# An antibody on the arginine-rich face of a bacterial toxin

The surface this antibody covers is a patchwork of helix, strand and loop on a bacterial toxin. Arginines are scattered across it, with aromatic and aliphatic side chains between them. The binder is an Fv, the paired heavy and light variable domains, and its binding loops (CDRs) make most of the contacts.

The toxin's sequence: MADYRLSRLALADLKAIALYTRQTWGLAQAQQYLAELEEMILRLASNSHLGRACDEIRKGYRRIEQRRHVLFYRVRRSSRSAQSETVEIIRILHARMLPGEHLGEE

The starting Fv: VH: QVQLVQSGAEVKKPGASVKVSCKASGYTFLDYYMHWVRQAPGQGLEWMGETIFASGGPTYNEKFKGKATMTRDTSTSTAYMELSSLRSEDTAVYYCTIAKIGGDGLEYWGQGTLVTVSS VL: DIVMTQTPLSLSVTPGQPASISCRSSQSLLLPYGINLLEWYLQKPGQSPKLLIYKASNRKSGVPDRFSGSGSGTDFTLKISRVEAEDVGVYYCFQDVGFHSTFGQGTKLEIK

Backbone model:
């Protein structure tokens, strides 16, 4: 069974999205959108190859879009089990943001 | 260079359907949003919706839910918009346009497809 | 949806004179990291729209420096320092922040 985790920056990204969405469109819309983002994360945990490789942005990274946001993630495998994978959500950025400036590695 | 080439003008009767195509060339990555924009005669631009080209997942302007269906075929780099139950108010030029992820905006526009609905 | 309101809806300008177009959004267009996600487009007669300004103030490559954009949050301005005959057309502001994108009503620029 594949697990997932959020990086510190991805968690901060989620909090910022929640705040902006609530302030702009109200609580109900914010809850719905955050549920959709969580649903996508769970789908990635179940099928880590659902997104596309984006090595041209950062080696080993993958991405998938949910509405106006792009989830950047990577897959880590356990040395104890060949079928044990962890999906690490690295960032959740608006599609119009430049990936390199906001991935925290440059 | 990236080009968007749309299908030709259509003349339809009320109640019919039309499917407008938009083929992207000169760009091989799937990292863009395809938007559809309409312009009725003498009117401004109106955003209709978008597809995420890699995954599909259309998002519609609420006004066009049930009227428009947006799809794509990644193997041919072609997006489609189908309009159903056409009425004279659907007469317009329909544009496709691309926003790259991380890009500057709606950078590439198709030439437009005139759809005329007349009885 | 985020409503985009342009003023004026029509301008008639003597060549060489400045022009200014306002765009106001019903919600803030300010994203994290100080990004104001507001764009300006020009649709010349008989043509598809073209991107002029992105992120409120950045000129697209090839756009003359007489065009400038400014503003933040909900209040944005496009300025043309010296209007030329080729600037004729309809100018639109556009937002891509919300769940749905929206255009302003358009501002028609004509030469006197």

All structures here are computed, and each outcome is inferred from how a prediction model rates the interface, with nothing measured. Antibody residues carry the prefix H: or L:, while unprefixed residues belong to the toxin. Numbering runs sequentially along each chain and follows no antibody scheme. Each variant is built on, and compared with, the baseline, meaning the best design so far.

## The heavy-chain loops and the Arg52 edge

What does H:p.Ala54Tyr + H:p.Ser55Thr do in CDR-H2? Predicted affinity increases. H:Ala54 rests only against Arg52, whereas the tyrosine spreads over Gly51, Arg52 and Ile64 and hydrogen-bonds to the Leu50 backbone. H:Ser55 has no lasting contact, but threonine, with its extra methyl group, reaches Ile64. Both plausibly help cover this patch, though their shares cannot be separated. The pair enters the baseline.

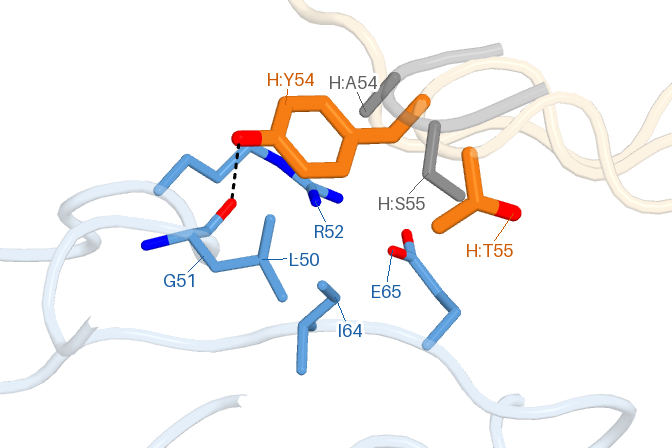
H:p.Ala54Tyr + H:p.Ser55Thr beside Leu50, Gly51, Arg52 and Ile64, with old side chains in gray, new ones in orange and toxin residues in blue. These views use one predicted model apiece and draw its polar contacts as dashes; the description keeps to bonds found in a majority of the models.

How does H:p.Thr55Ser + L:p.Gly98Arg fare? Computed binding goes down sharply. In the baseline, H:Thr55 touches Ile64 and the L:Gly98 backbone hydrogen-bonds to Arg68. The variant cannot be placed reliably on the toxin, so there are no new contacts to explain the drop.

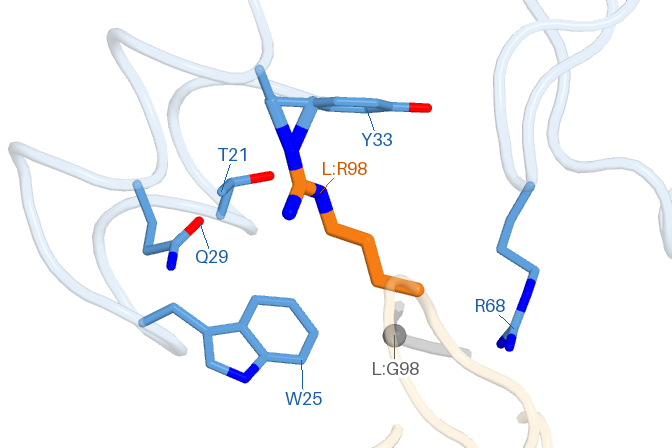
L:p.Gly98Arg with Thr21, Trp25, Gln29, Tyr33 and Arg68 of the toxin.

And H:p.Leu30Thr + H:p.Thr55Ser? This variant underperforms badly in silico. H:Leu30 only grazes Arg52 and Glu65, and its replacement gains a backbone hydrogen bond to Arg52. However, H:Ser55 lets go of Ile64, as does H:Tyr54, and H:Ile101 leaves Val70. The lost nonpolar contact may outweigh the new bond.

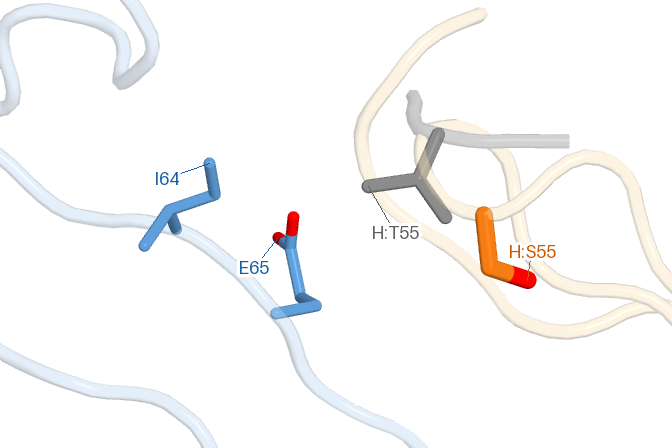
H:p.Thr55Ser near Ile64 and Glu65.

What comes of H:p.Tyr54Lys + H:p.Gly102Asp? Predicted binding is greatly reduced, and no dependable binding mode emerges. The variant gives up the ring lying over Arg52 and Ile64, and adds a charged side chain where H:Gly102 pairs backbone to backbone with Ala95. Either could be disruptive.

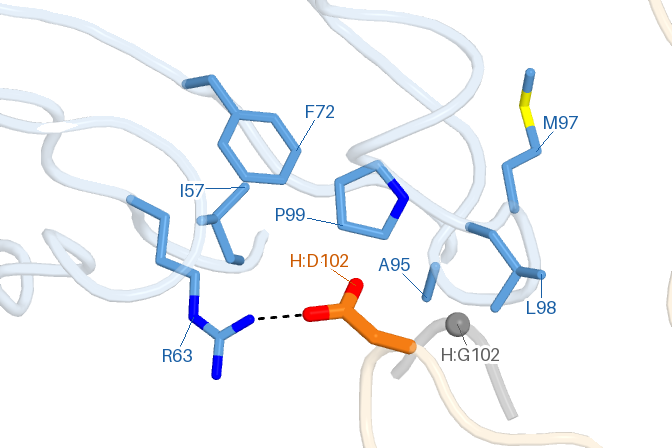
H:p.Gly102Asp among Arg63, Phe72, Ala95, Met97 and Leu98.

## CDR-L1 beside Met97

What happens with L:p.Tyr33Gln alone? Predicted binding is improved. The tyrosine lies against Met97 and His102 and hydrogen-bonds to Arg91. Glutamine keeps the Met97 and His102 contacts without that bond, and L:Phe99 picks up Gln29. A slimmer, more flexible side chain may let the light chain settle better, though the contacts offer no firm explanation. L:Gln33 is carried forward.

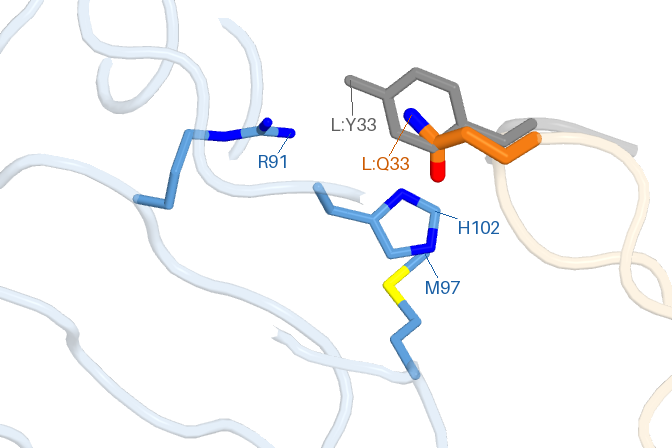
L:p.Tyr33Gln with Arg91, Met97 and His102.

What about L:p.Gln33Asp at the same position? Predicted affinity is essentially unchanged. Aspartate also touches Met97 and His102, and adds a hydrogen bond to His102. The site appears to accept either polar residue, with no clear reward for the extra bond. Glutamine stays.

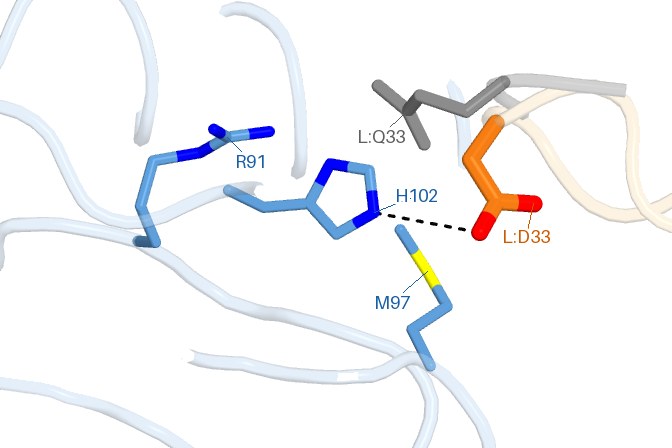
L:p.Gln33Asp with Arg91, Met97 and His102.

## Around Arg68, His94 and Arg96

How does H:p.Ala99Glu + L:p.Leu31Asn compare? Computed binding goes down. H:Ala99 has no regular partner, while glutamate forms a salt bridge with Arg96. Meanwhile, the contact between L:Leu31 and His94 dwindles to asparagine brushing His94 and Met97, and L:Val97 loses its backbone bond to His94. The salt bridge may not repay the loss of leucine's nonpolar surface.

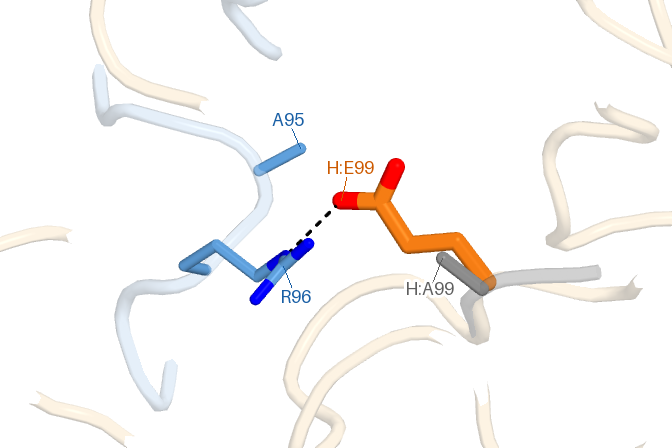
H:p.Ala99Glu next to Ala95 and Arg96.

Does H:p.Ala99Thr + L:p.Ser101Asp shift the prediction? Computed binding stays about level. Threonine, like alanine, finds no consistent contact. L:Asp101 turns serine's hydrogen bond with Arg68 into a salt bridge, perhaps gaining only as much as it costs to strip water from the new charge. Neither substitution is kept.

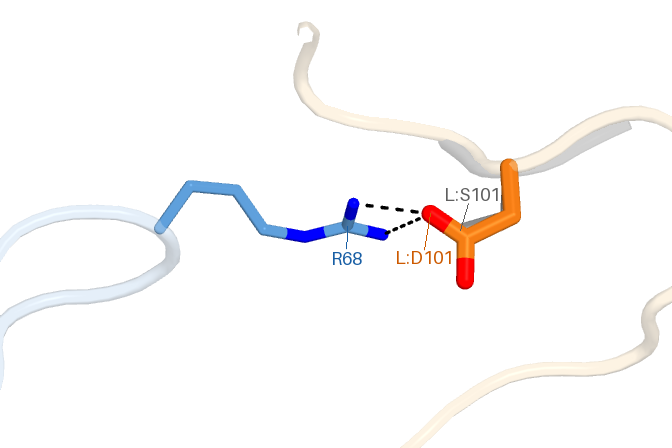
L:p.Ser101Asp and Arg68.

Where does H:p.His35Trp + L:p.Pro32Met lead? Predicted affinity decreases steeply. H:His35 skims Arg68, and tryptophan only skims Arg68 and Arg96. Methionine reaches Ala16, where L:Pro32 has no stable contact in this baseline. These contacts do not account for the drop. Tryptophan may crowd the antibody's interior, or CDR-L1 may need proline's rigidity.

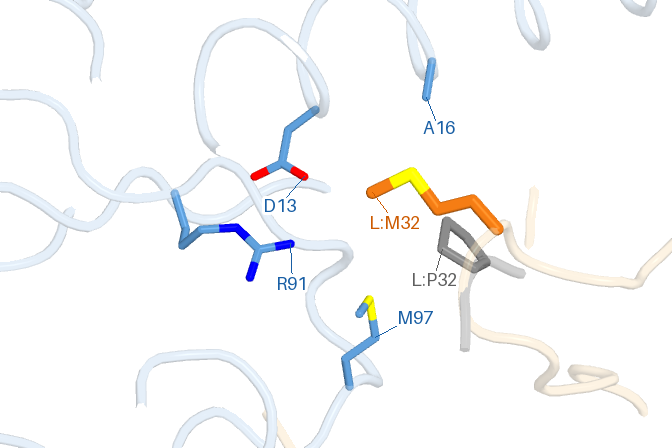
L:p.Pro32Met with Asp13, Ala16, Arg91 and Met97.

## Along the Ile64 strand and across to Trp25

What is the effect of H:p.Tyr54Ala + H:p.Thr55Ser? Predicted binding is strongly reduced. Alanine merely brushes Arg52 and Glu65, the bond to Leu50 disappears, and neither position holds Ile64. H:Tyr33 also loses Glu65. Because this restores the starting residues, it confirms that the tyrosine and threonine pair matters in the model with L:Gln33 present too.

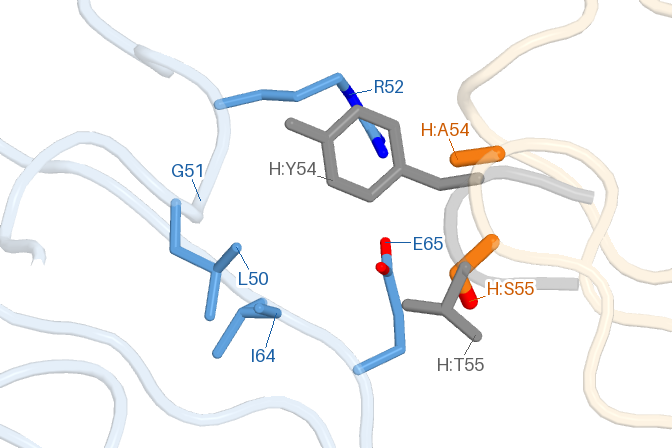
H:p.Tyr54Ala + H:p.Thr55Ser beside Leu50, Gly51, Arg52, Ile64 and Glu65.

How about H:p.Ile52Ser + H:p.Thr59Met? The variant matches the baseline in silico, more or less, and is not adopted. H:Ile52 leans on Glu65 and Arg67. Serine gives up Arg67 but stays on Glu65 and hydrogen-bonds to it. Methionine lies along Arg67 and Arg68, where H:Thr59 makes only glancing contact with Arg67. The changes may offset each other.

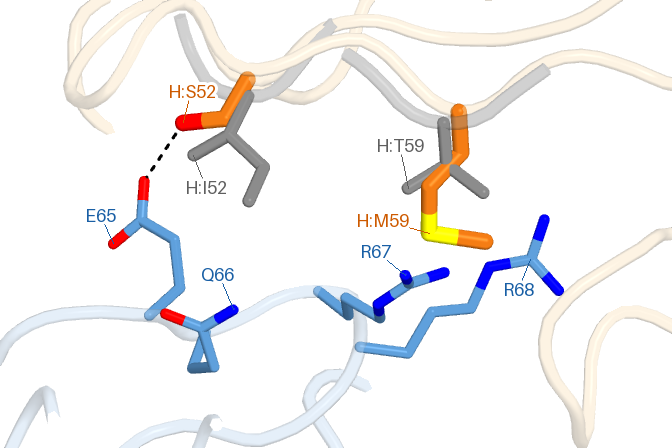
H:p.Ile52Ser + H:p.Thr59Met along Glu65, Gln66, Arg67 and Arg68.

What follows from H:p.Gly103Ala + L:p.Gly98Arg? Predicted affinity decreases. H:Ala103 hardly meets Arg96, just like the glycine before it. L:Arg98 reaches the toxin's Tyr20, Trp25, Tyr33 and His69 and hydrogen-bonds to Thr21. Yet glycine's backbone bond to Arg68 is gone, and L:Phe99 leaves Arg67. Both variants with this arginine fall behind, suggesting that the loop's fit counts for more than added contacts, although the substitution is never tested alone.

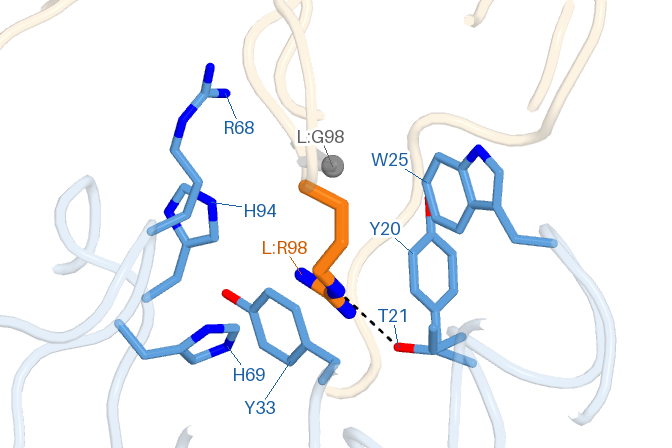
L:p.Gly98Arg among the toxin's Tyr20, Thr21, Trp25, Tyr33, Arg68 and His69.

What does H:p.Ile52Gly + L:p.Pro32Ser bring? It underperforms in silico. Glycine loses isoleucine's hold on Arg67 and scarcely reaches Glu65, while L:Ser32 gains only a faint touch on Ala16. CDR-H2 seems to shift: H:Phe53 and H:Tyr54 form backbone bonds to Glu65, and H:Tyr54 loses its bond to Leu50. Both substitutions add flexibility, which may make the loops costlier to order.

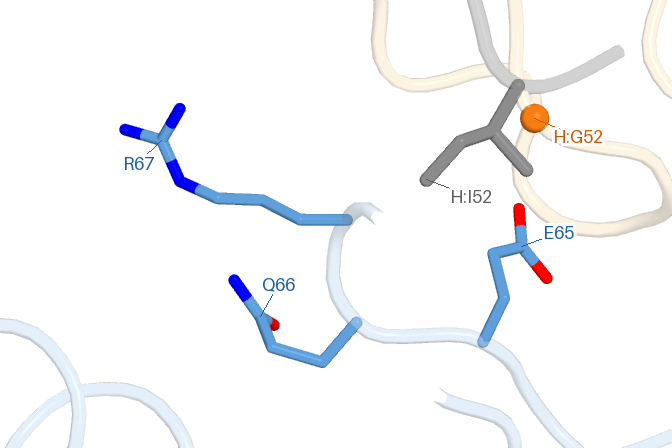
H:p.Ile52Gly by Glu65, Gln66 and Arg67.

How does the single substitution H:p.Tyr33Leu perform? Predicted binding is reduced. This heavy-chain tyrosine spans Glu65, Arg67 and Ala95 and hydrogen-bonds to the Arg67 backbone, whereas leucine only grazes Ala95. Farther away, H:Ile101 loses Val70 and L:Asp96 loses its backbone bond to Arg68. Nonpolar character alone appears insufficient without tyrosine's reach and hydroxyl.

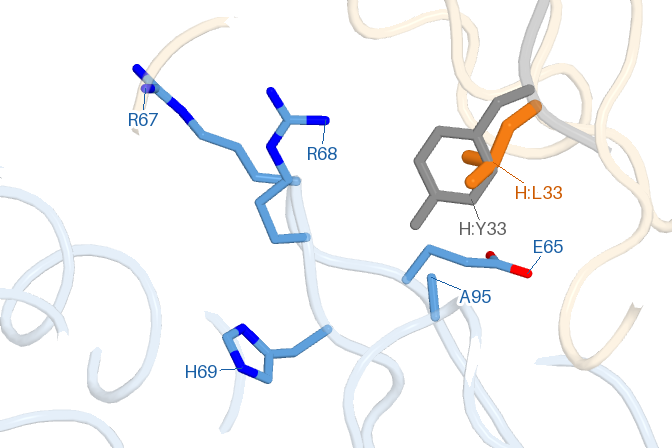
H:p.Tyr33Leu with Glu65, Arg67, Arg68, His69 and Ala95.

And H:p.Tyr54Phe + H:p.Thr59Arg? Computed binding goes down by a wide margin. Lacking the hydroxyl, phenylalanine cannot bond to Leu50, and it retains just a light touch on Arg52, with none on Gly51 or Ile64. H:Arg59 replaces a marginal Arg67 contact with a positive charge close to Arg68. A lost anchor and electrostatic repulsion are both plausible causes.

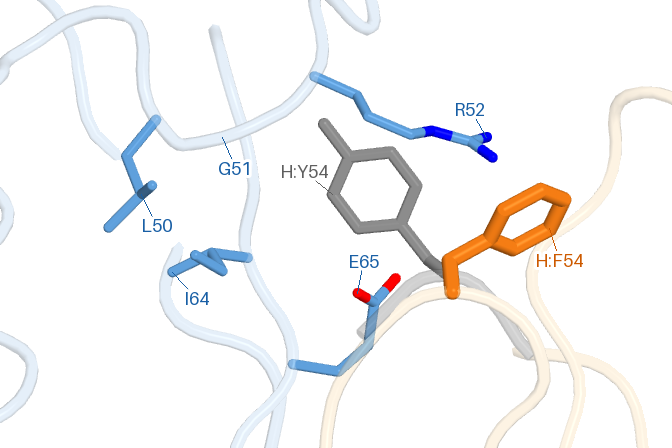
H:p.Tyr54Phe near Leu50, Gly51, Arg52 and Ile64.

What happens under H:p.Tyr54Lys + L:p.Phe99Leu? Predicted affinity decreases markedly. Lysine replaces tyrosine's broad footprint with a slight touch on Arg52, which shares its charge. L:Leu99 keeps phenylalanine's contacts with the toxin's Tyr33 and Arg67 and its backbone bond to Arg68, but loses Thr21, Trp25 and Gln29. Removing rings from both chains probably leaves too much surface uncovered.

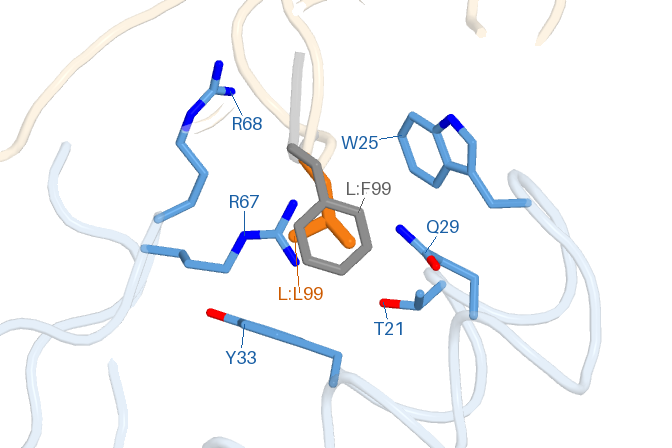
L:p.Phe99Leu with the toxin's Thr21, Trp25, Gln29, Tyr33, Arg67 and Arg68.

## Facing Arg67, Arg68 and Arg96

How does H:p.Glu50Tyr + L:p.Asp96Thr turn out? It outperforms the baseline in silico. H:Glu50 forms a salt bridge with Arg68, while the tyrosine lies against Arg67 instead. L:Thr96 gives up aspartate's salt bridge to Arg96 and backbone bond to Arg68, but rests against Arg96 and keeps the backbone bond to His94. H:Thr59 now hydrogen-bonds to Arg67, and L:Leu31 gains Tyr20. Burying acids is costly, so neutral side chains may suit these spots better, though neither substitution can be credited alone. Both join the baseline.

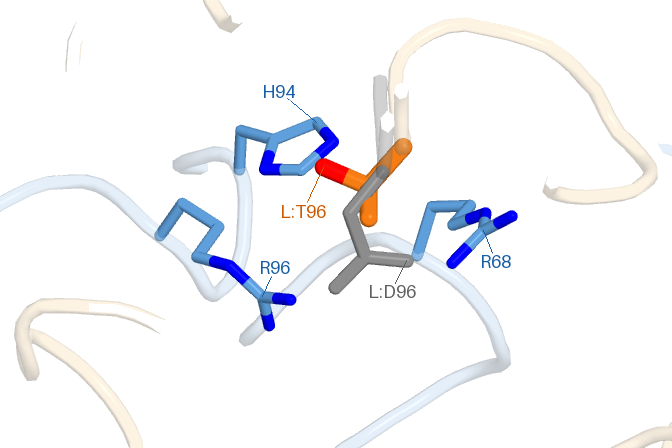
L:p.Asp96Thr with Arg68, His94 and Arg96.

What does H:p.Ala99Glu + L:p.Leu31Asn do in this new setting? Computed binding goes down again. Where alanine only approaches Arg96, glutamate forms salt bridges with Arg68 and Arg96. Asparagine loses leucine's fit against Tyr20 and His94, retaining faint contact with His94 and Met97. As before, the cost could lie in the missing leucine, the added charge or both.

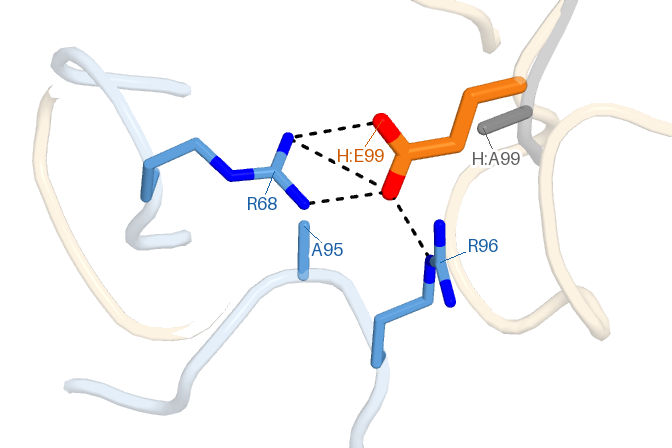
H:p.Ala99Glu with Arg68, Ala95 and Arg96.

## The whole interface

The best design overall carries H:p.Glu50Tyr + H:p.Ala54Tyr + H:p.Ser55Thr + L:p.Tyr33Gln + L:p.Asp96Thr. Its predicted binding is far better than that of the starting Fv, and its interface is modelled with confidence.

Its sequence: VH: QVQLVQSGAEVKKPGASVKVSCKASGYTFLDYYMHWVRQAPGQGLEWMGYTIFYTGGPTYNEKFKGKATMTRDTSTSTAYMELSSLRSEDTAVYYCTIAKIGGDGLEYWGQGTLVTVSS VL: DIVMTQTPLSLSVTPGQPASISCRSSQSLLLPQGINLLEWYLQKPGQSPKLLIYKASNRKSGVPDRFSGSGSGTDFTLKISRVEAEDVGVYYCFQTVGFHSTFGQGTKLEIK

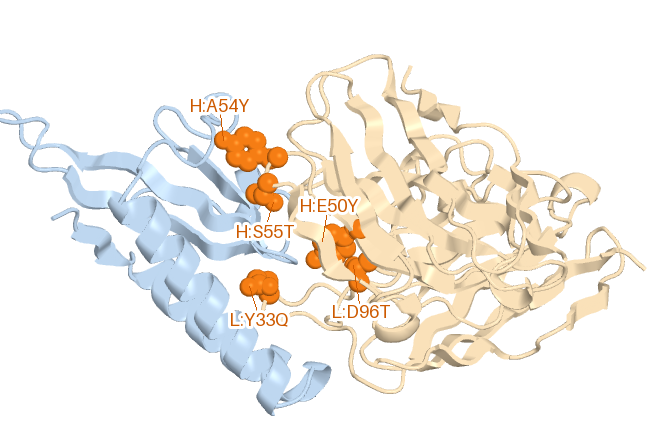
The final complex, with the toxin in pale blue, the antibody in pale orange and side chains that differ from the start as orange spheres.

What does this toxin want from a binder? The predictions favor H:Tyr54 and H:Thr55 together over the patch formed by Leu50, Gly51, Arg52 and Ile64: a ring with a hydroxyl beside a small, branched side chain. Every variant that replaces either falls far behind, though always with a second substitution. They also favor H:Tyr33 across Glu65, Arg67 and Ala95, and a smaller polar residue, glutamine or aspartate, in place of L:Tyr33 beside Met97.

On evidence from paired substitutions, the predictions support keeping nonpolar L:Leu31 against Tyr20 and His94, aromatic L:Phe99 against Trp25 and Arg67, and L:Pro32 near Ala16. Glycine appears well suited to L:Gly98 and H:Gly102, whose backbones bond to Arg68 and Ala95.

The toxin's arginines do not all call for acids. H:Asp31 retains salt bridges with Arg52 and Arg63, and L:Glu39 with Arg96, but the predictions favor the neutral pair H:Tyr50 and L:Thr96 over the original acidic one, and no variant that adds an acid comes out ahead. They also weigh against adding lysine or arginine near this positive surface, and against trading a well-fitting ring or nonpolar side chain for a new polar contact elsewhere.